A helical minibinder against ribosome-binding factor A

The starting design is a 70-residue minibinder with three helices, set against ribosome-binding factor A from Chloroflexota. Its first helix lies against a helix near the target's C-terminus. Its second meets an N-terminal helix and a neighboring strand, and its third reaches all of these surfaces. All structures and binding effects here are computed predictions, and none is an experimental measurement.

Target sequence: MNSHRIDRINSMIRNEVSKIINENIKDPRINALISITKVKTSKDLSSSKISISLIGNDSEKTNTLKALKSASGFIRHNLQKNISLKKIPSINFTIDETIVTAQRITKLINKHKIKKAD

Starting design: SAEEVAELMESLAKRSSKRRASYYNKAIKKYLYLKKKGISDAELLQGLANQLEEYEDVFADEDDDDDDDQ

Backbone model:
Amino acid sequence: MNSHRIDRINSMIRNEVSKIINENIKDPRINALISITKVKTSKDLSSSKISISLIGNDSEKTNTLKALKSASGFIRHNLQKNISLKKIPSINFTIDETIVTAQRITKLINKHKIKKAD
Amino acid sequence: SAEEVAELMESLAKRSSKRRASYYNKAIKKYLYLKKKGISDAELLQGLANQLEEYEDVFADEDDDDDDDQ
């Protein structure tokens, strides 16, 4: 499998897992801010490593990660229903502590505010 | 600042579909909760920036529809 196809699969899984977490998971233990920053799927489609950013205190991060891990079967089931892949990978969550640069943040803000106020 | 991004998300929610707006509103609610719990502005900014970027990808189809100026 070439890298362009796996990158597209990674993007597809990222977006669908984001939807599932936002729309289908109703776990009160989820108190941290959750962002899916990266997905890396094995070439044989057996597993996906889902990197997440968690913002909160230690308890909120721990409880949120625990809730996400306990929901991996539910998440995989919803992936199977919603995406067209030959094989649905098992889901593994890992913490991503990568820092978003000030330059990148400014670009995000400006992208949405570049339209002039009339 | 994290407050600046949260205000942007409020503005975006008003211009978005109900589904997309719910994503922004949930993010804002969590931001306010965590701010009250003492989470630093720098950390909150990181989380909101990541979420904004993620939601842009999730709803890229709606951004294309914004070019529907007729």
């Amino acid at each position: 499998m070439n890298s362009h196809r796996i990158d597209r699969i990674n993007s597809m899984i990222r977006n669908e897992v984001s939807k599932i977490i936002n729309e289908n998971i109703k776990d009160p233990r989820i108190n941290a801010l959750i962002s899916i920053t990266k997905v890396k799927t094995s070439k044989d489609l057996s597993s996906s490593k889902i990197s997440i950013s968690l913002i909160g205190n230690d308890s909120e991060k721990t409880n949120t990660l625990k809730a996400l891990k306990s929901a991996s079967g539910f998440i995989r089931h919803n992936l199977q229903k919603n995406i067209s892949l030959k094989k649905i990978p098992s889901i593994n969550f890992t913490i991503d502590e990568t820092i978003v640069t000030a330059q990148r943040i400014t670009k995000l803000i400006n992208k949405h505010k570049i339209k002039k106020a009339d | 600042s994290a407050e600046e991004v949260a205000e942007l998300m409020e503005s975006l929610a008003k211009r978005s579909s109900k589904r997309r707006a719910s994503y922004y509103n949930k993010a804002i609610k969590k931001y306010l909760y965590l701010k009250k719990k003492g989470i630093s502005d720098a950390e909150l900014l990181q989380g909101l920036a990541n979420q904004l970027e993620e939601y842009e990808d999730v709803f890229a189809d709606e951004d294309d529809d914004d070019d529907d100026d007729q």

The first mutant combines L8E, L34Q and A49L, and the result is a large predicted loss. Originally, Leu8 in helix 1 rests on the target's Ile109 and His112, Leu34 in helix 2 on Leu33 and Ile55, and Ala49 in helix 3 on Ile105. The mutant cannot be placed reliably. Polar groups on hydrophobic patches or crowding at position 49 could be responsible, and the starting design remains the working design.

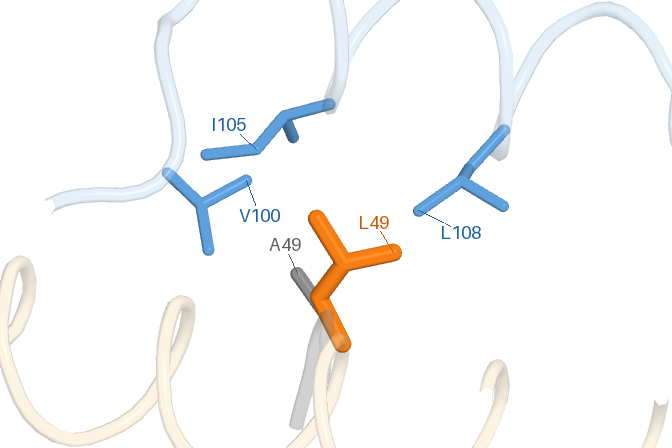
A49L overlaid on the earlier pose near target Val100, Ile105 and Leu108, with the old side chain gray, the new one orange and target residues blue. Throughout, dashed lines are the polar contacts of just the one model drawn; a bond that most other predictions lack is treated as absent in the text.

D57E, in helix 3, makes no appreciable predicted difference and is set aside. Asp57 forms a salt bridge with the target's Arg14, whereas the longer glutamate only grazes Ser11, Arg14 and Asn15. That bridge seems to matter little.

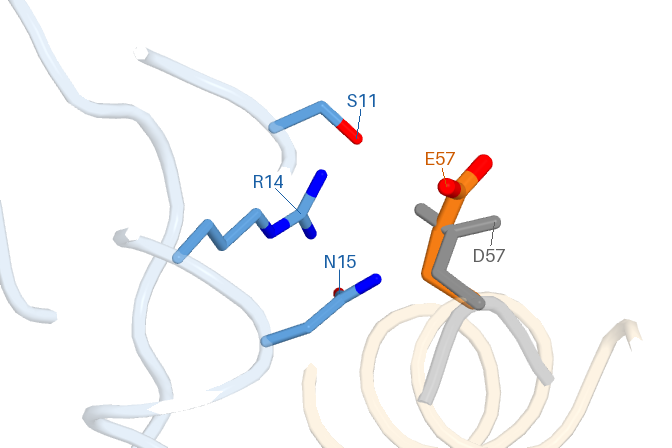
D57E beside target Ser11, Arg14 and Asn15.

Together, L8I, N50L and D57E give a predicted gain and become the working design. Ile8 keeps the leucine's partners, and this time Glu57 pairs with the target's Arg14. In helix 3, Asn50 touches only the target's Ser35, while Leu50 also reaches Thr37 and Val100. This wider nonpolar packing is a plausible source of the gain, although N50L is never tested alone.

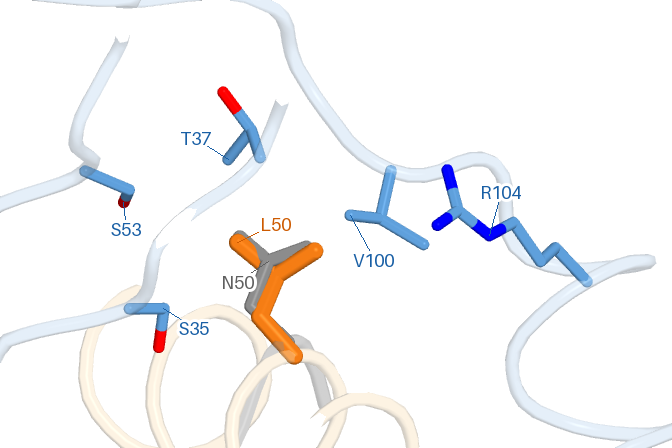
N50L with target Ser35, Thr37, Ser53, Val100 and Arg104.

With A27L, K37R and E54D comes a large predicted loss. In helix 2, Leu27 settles on the target's Leu33 and Arg37 pairs with Glu60, firming up marginal contacts. In helix 3, Asp54 keeps the hydrogen bond to the target's Ser18 and gains a bridge to Arg14, but gives up the glutamate's packing and its bond to the Ile36 backbone. The binder's Gln51 also loses its backbone bond to Ser35. A weaker hold on this strand may outweigh the additions.

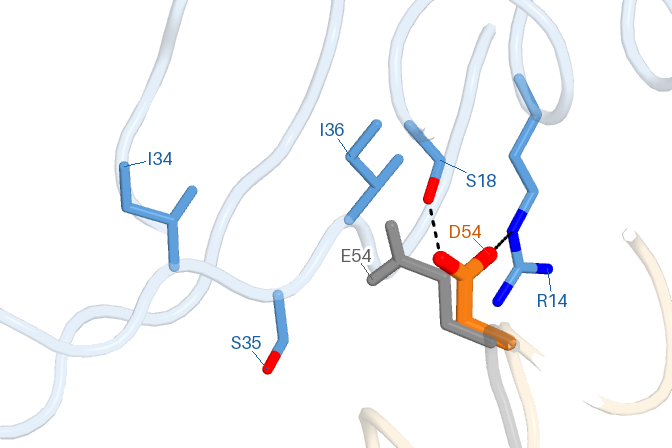
E54D with target Arg14, Ser18 and Ile34 through Ile36.

The next mutant carries Y23K, K30M and V58R, for a large predicted loss. In helix 2, Lys23 gives up the tyrosine's hold on the target's Asn22 and Glu23, and Met30 retains the lysine's packing on Asn31 through Leu33 but cannot bond to the Ile30 backbone. In helix 3, Arg58 bonds to the target's Asn15 but abandons the valine's contact with Lys19. The binder's Glu54 loses its packing too, so the damage has several possible sources.

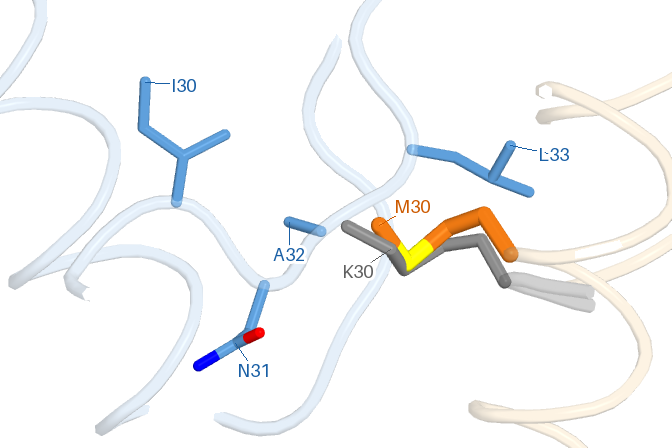
K30M against target Ile30, Asn31, Ala32 and Leu33.

K37N leaves the prediction essentially unchanged. Lys37 only brushes the target's Asn57 and Glu60, and the asparagine's new hydrogen bond to Glu60 brings no evident benefit. The working design keeps its lysine.

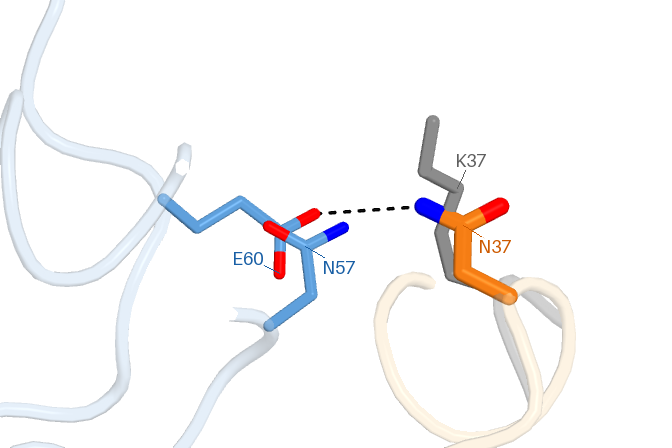
K37N near target Asn57 and Glu60.

For Q46I, in helix 3, the predicted effect is also neutral, so the glutamine stays. Gln46 lies against the target's Ile99 and Val100 and bonds to the Val100 backbone. Isoleucine keeps only the Val100 packing, and the binder's Leu50 slips off Thr37. Added hydrophobicity may offset these losses.

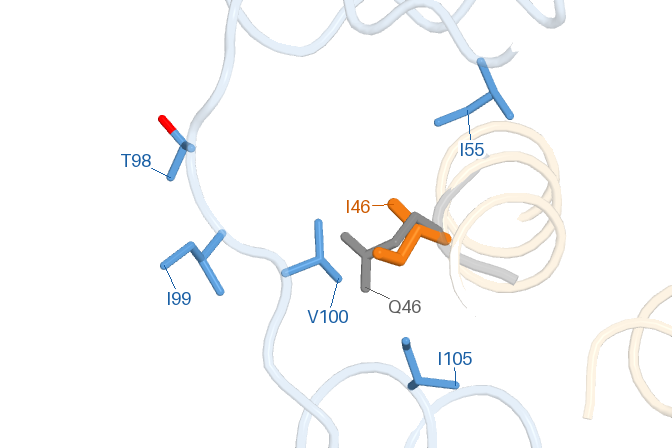
Q46I with target Ile55, Thr98, Ile99, Val100 and Ile105.

K37M produces neither a predicted gain nor a loss and is not kept. Methionine, like the lysine, merely skims the target's Glu60, suggesting that position 37 needs no positive charge.

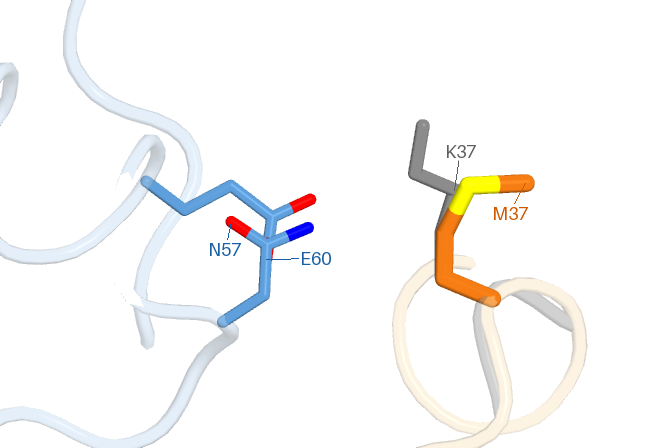
K37M near target Asn57 and Glu60.

Y23A brings a predicted loss. The tyrosine covers the target's Asn22 and Glu23 and hydrogen-bonds to Glu23, while alanine scarcely reaches Asn22. The binder's Tyr55 also loses its bond to Asn22, so the ring may help organize this patch. A new salt bridge from the binder's Glu62 to the target's Lys19 does not make up the difference.

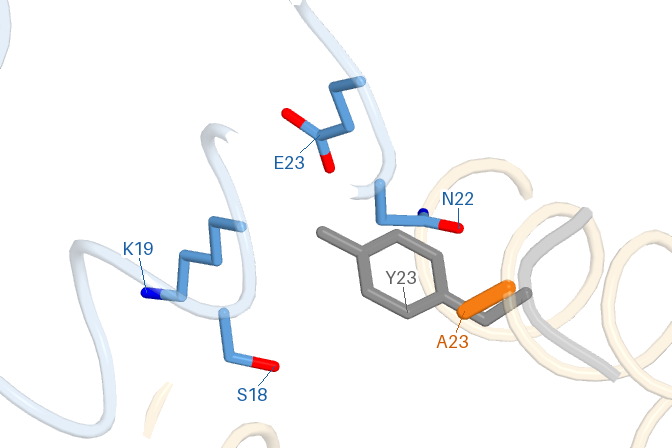
Y23A with target Ser18, Lys19, Asn22 and Glu23.

Combining A27F, Q46L and L50T leads to a large predicted loss. Phe27 gains packing on the target's Leu33, but Leu46 keeps only Val100, and Thr50 retreats from Thr37 and Val100 to Ser35 alone. As in the mutant containing A27L, the binder's Gln51 loses its backbone bond to Ser35. Bulk at position 27 may disturb the fit, though the smaller residue at 50 is also a suspect.

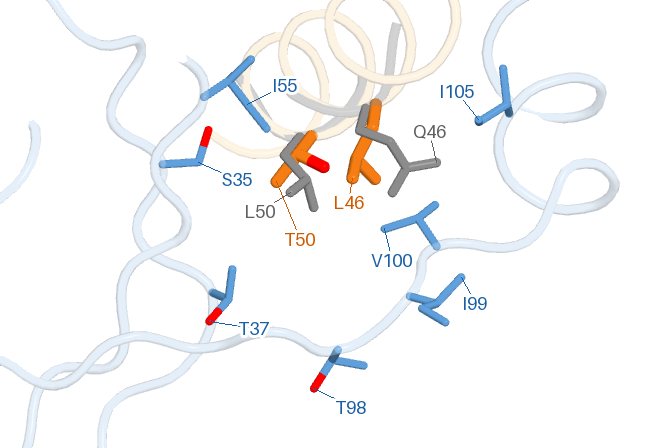
L50T and Q46L with target Ser35, Thr37, Ile99, Val100 and Ile105.

A49E, L52E and E57K, all in helix 3, amount to a large predicted loss, with no dependable model of the complex. Ala49 sits close to the target's Ile105 and Leu108, and Leu52 rests on Leu108, so both glutamates would bring charge to a hydrophobic surface. Lys57 would face its former partner's like charge at Arg14. Any of these could contribute.

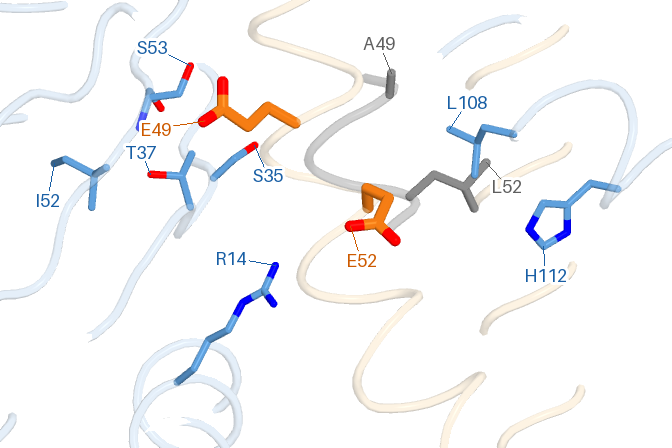
L52E and A49E overlaid on the earlier pose, with target Arg14, Ser35, Thr37, Leu108 and His112.

Y23Q results in a predicted loss. Glutamine still lies against the target's Asn22 but has neither the tyrosine's packing on Glu23 nor its hydrogen bond. Taken with the alanine result, this suggests that the site favors the ring's breadth and its hydroxyl's reach.

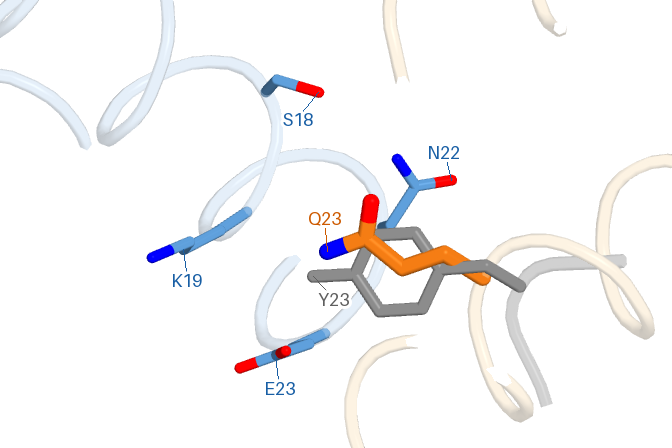
Y23Q with target Ser18, Lys19, Asn22 and Glu23.

The mutant with E4D, K30L and V58A shows a large predicted loss. Glu4, in helix 1, only grazes the target's Ile109 to begin with, but Lys30 holds the stretch from Ile30 to Leu33, and Val58 rests on Asn15 and Lys19. None of the replacements keeps a consistent contact. Losing those last two footholds together may unsettle the binder.

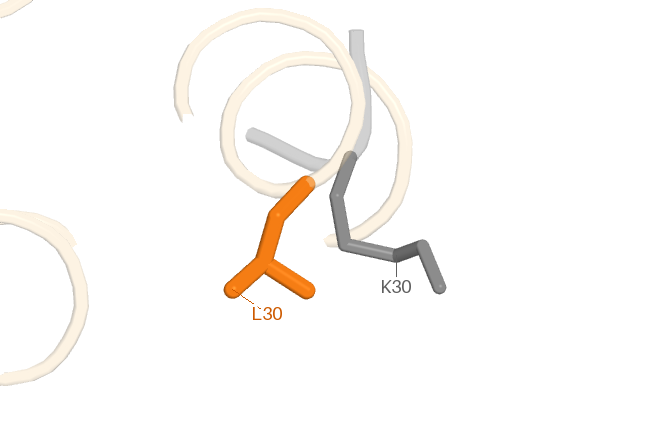
K30L with the old binder overlaid on the new pose and no target residue close enough to draw.

E56S, in helix 3, is predicted to change little and is not adopted. Glu56 forms a salt bridge with the target's Lys111 and a hydrogen bond with His112, while serine only brushes His112. Such polar pairs may be worth little when water competes for them.

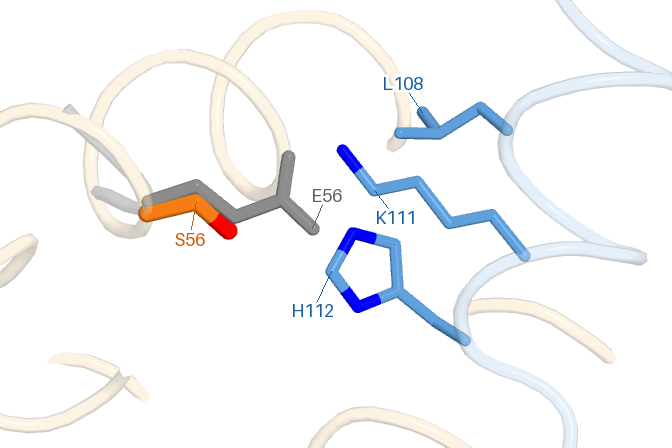
E56S near target Leu108, Lys111 and His112.

Swapping in K30N, Y55E and E57D causes a large predicted loss and leaves the binding pose uncertain. Asn30 probably lacks the lysine's reach to the target's Ile30 backbone, and Glu55 removes the helix 3 ring that covers and bonds to Asn22. These are the likelier causes, since Asp57 simply restores the starting residue, which also pairs with Arg14.

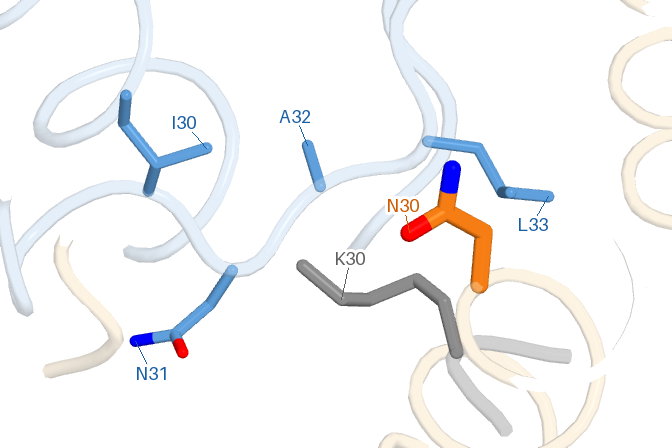
K30N overlaid on the earlier pose beside target Ile30 through Leu33.

I39Q alone yields a large predicted loss. Ile39, in the loop between helices 2 and 3, lies against the target's Gly56 and Asn57, and with glutamine no convincing pose emerges. The branched hydrophobic side chain may both seat the loop on the target and support the binder's own turn.

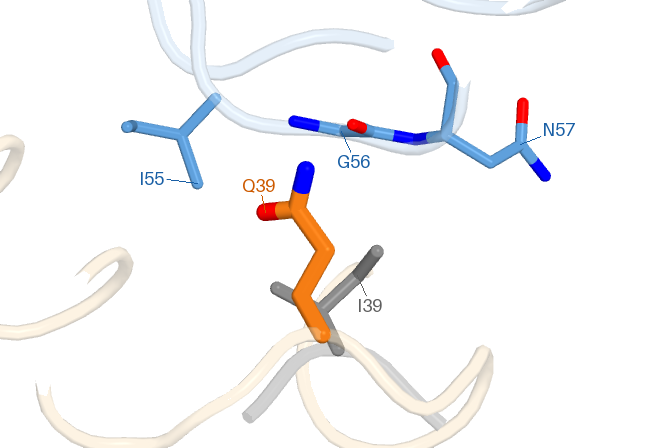
I39Q overlaid on the earlier pose near target Ile55, Gly56 and Asn57.

S1G, at the binder's N-terminus, delivers a predicted gain and joins the working design. Neither residue has a lasting contact with the target. Elsewhere, the binder's Glu43 now rests on the target's Ile55, and its Gln46 bonds to the Thr98 backbone, but the contacts do not explain how this distant swap helps.

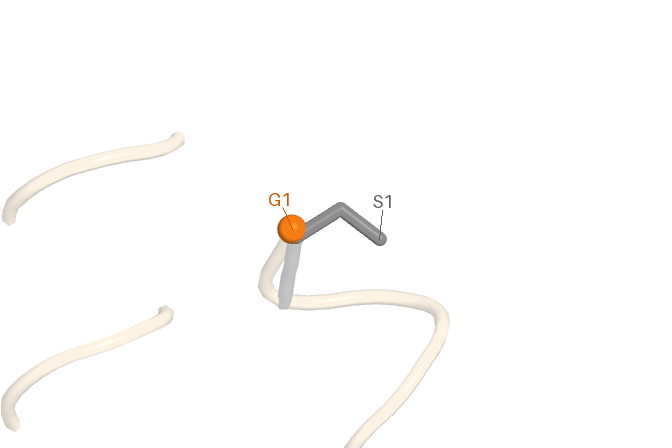
S1G, with no target residue close enough to draw.

With E43Q, in helix 3, the prediction holds level, and the glutamate stays. Both side chains rest on the target's Ile55, so this contact apparently does not depend on charge.

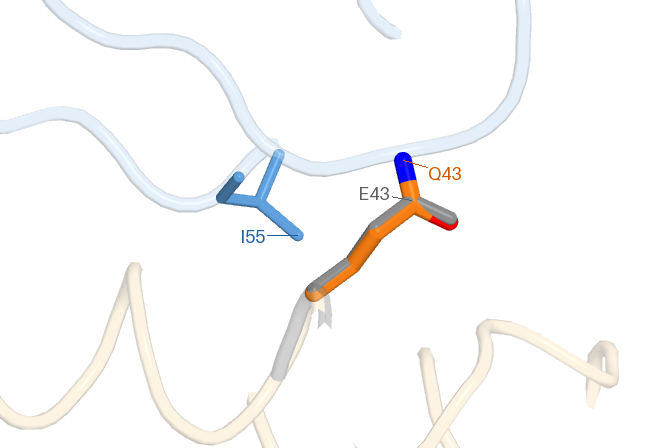
E43Q beside target Ile55.

L45A, in the same helix, has no clear predicted effect and is left out. Alanine still touches the target's Ile105, suggesting that leucine's bulk is dispensable. The binder's Lys37 loses a salt bridge it makes with Glu60 in the current working design, and Gln46 loses its bond to Thr98, without evident cost.

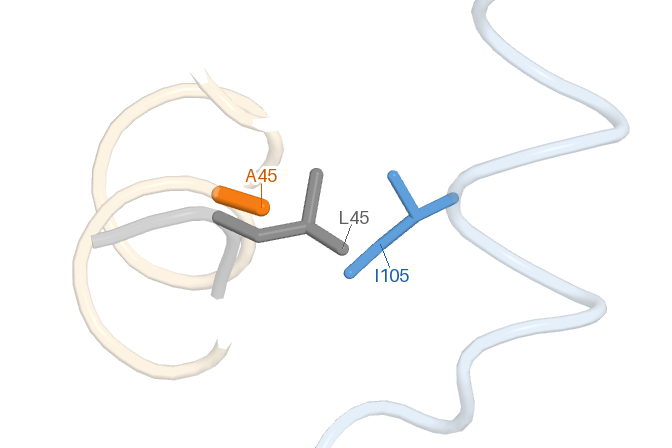
L45A beside target Ile105.

The best design overall carries S1G, L8I, N50L and D57E. It shows a large predicted gain over the start, and its interface is modelled with confidence.

Final design: GAEEVAEIMESLAKRSSKRRASYYNKAIKKYLYLKKKGISDAELLQGLALQLEEYEEVFADEDDDDDDDQ

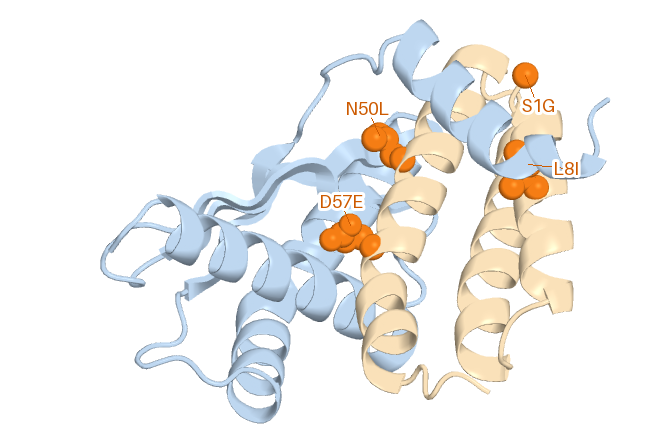
The whole final complex, with the target pale blue, the binder pale orange and side chains that differ from the start as orange spheres.

For this target, the predictions most clearly favor a branched hydrophobic residue at binder position 39, against the target's Gly56 and Asn57, and tyrosine at 23, across Asn22 and Glu23. Combined swaps give less certain support for leucine at 50, spanning the target's Ser35, Thr37 and Val100, and for nonpolar residues at 8, 34, 49 and 52, facing its hydrophobic helix and strands. With the same caution, they favor Lys30 and Glu54, long enough to reach the target's backbone, and Tyr55 and Val58 along its N-terminal helix. Binder positions 37, 43, 45, 46, 56 and 57 tolerate the single swaps tried, and glycine is favored at 1 for unclear reasons. The predictions argue against charge on the hydrophobic patches, against shortening the side chains that reach the backbone and, tentatively, against bulk at binder position 27.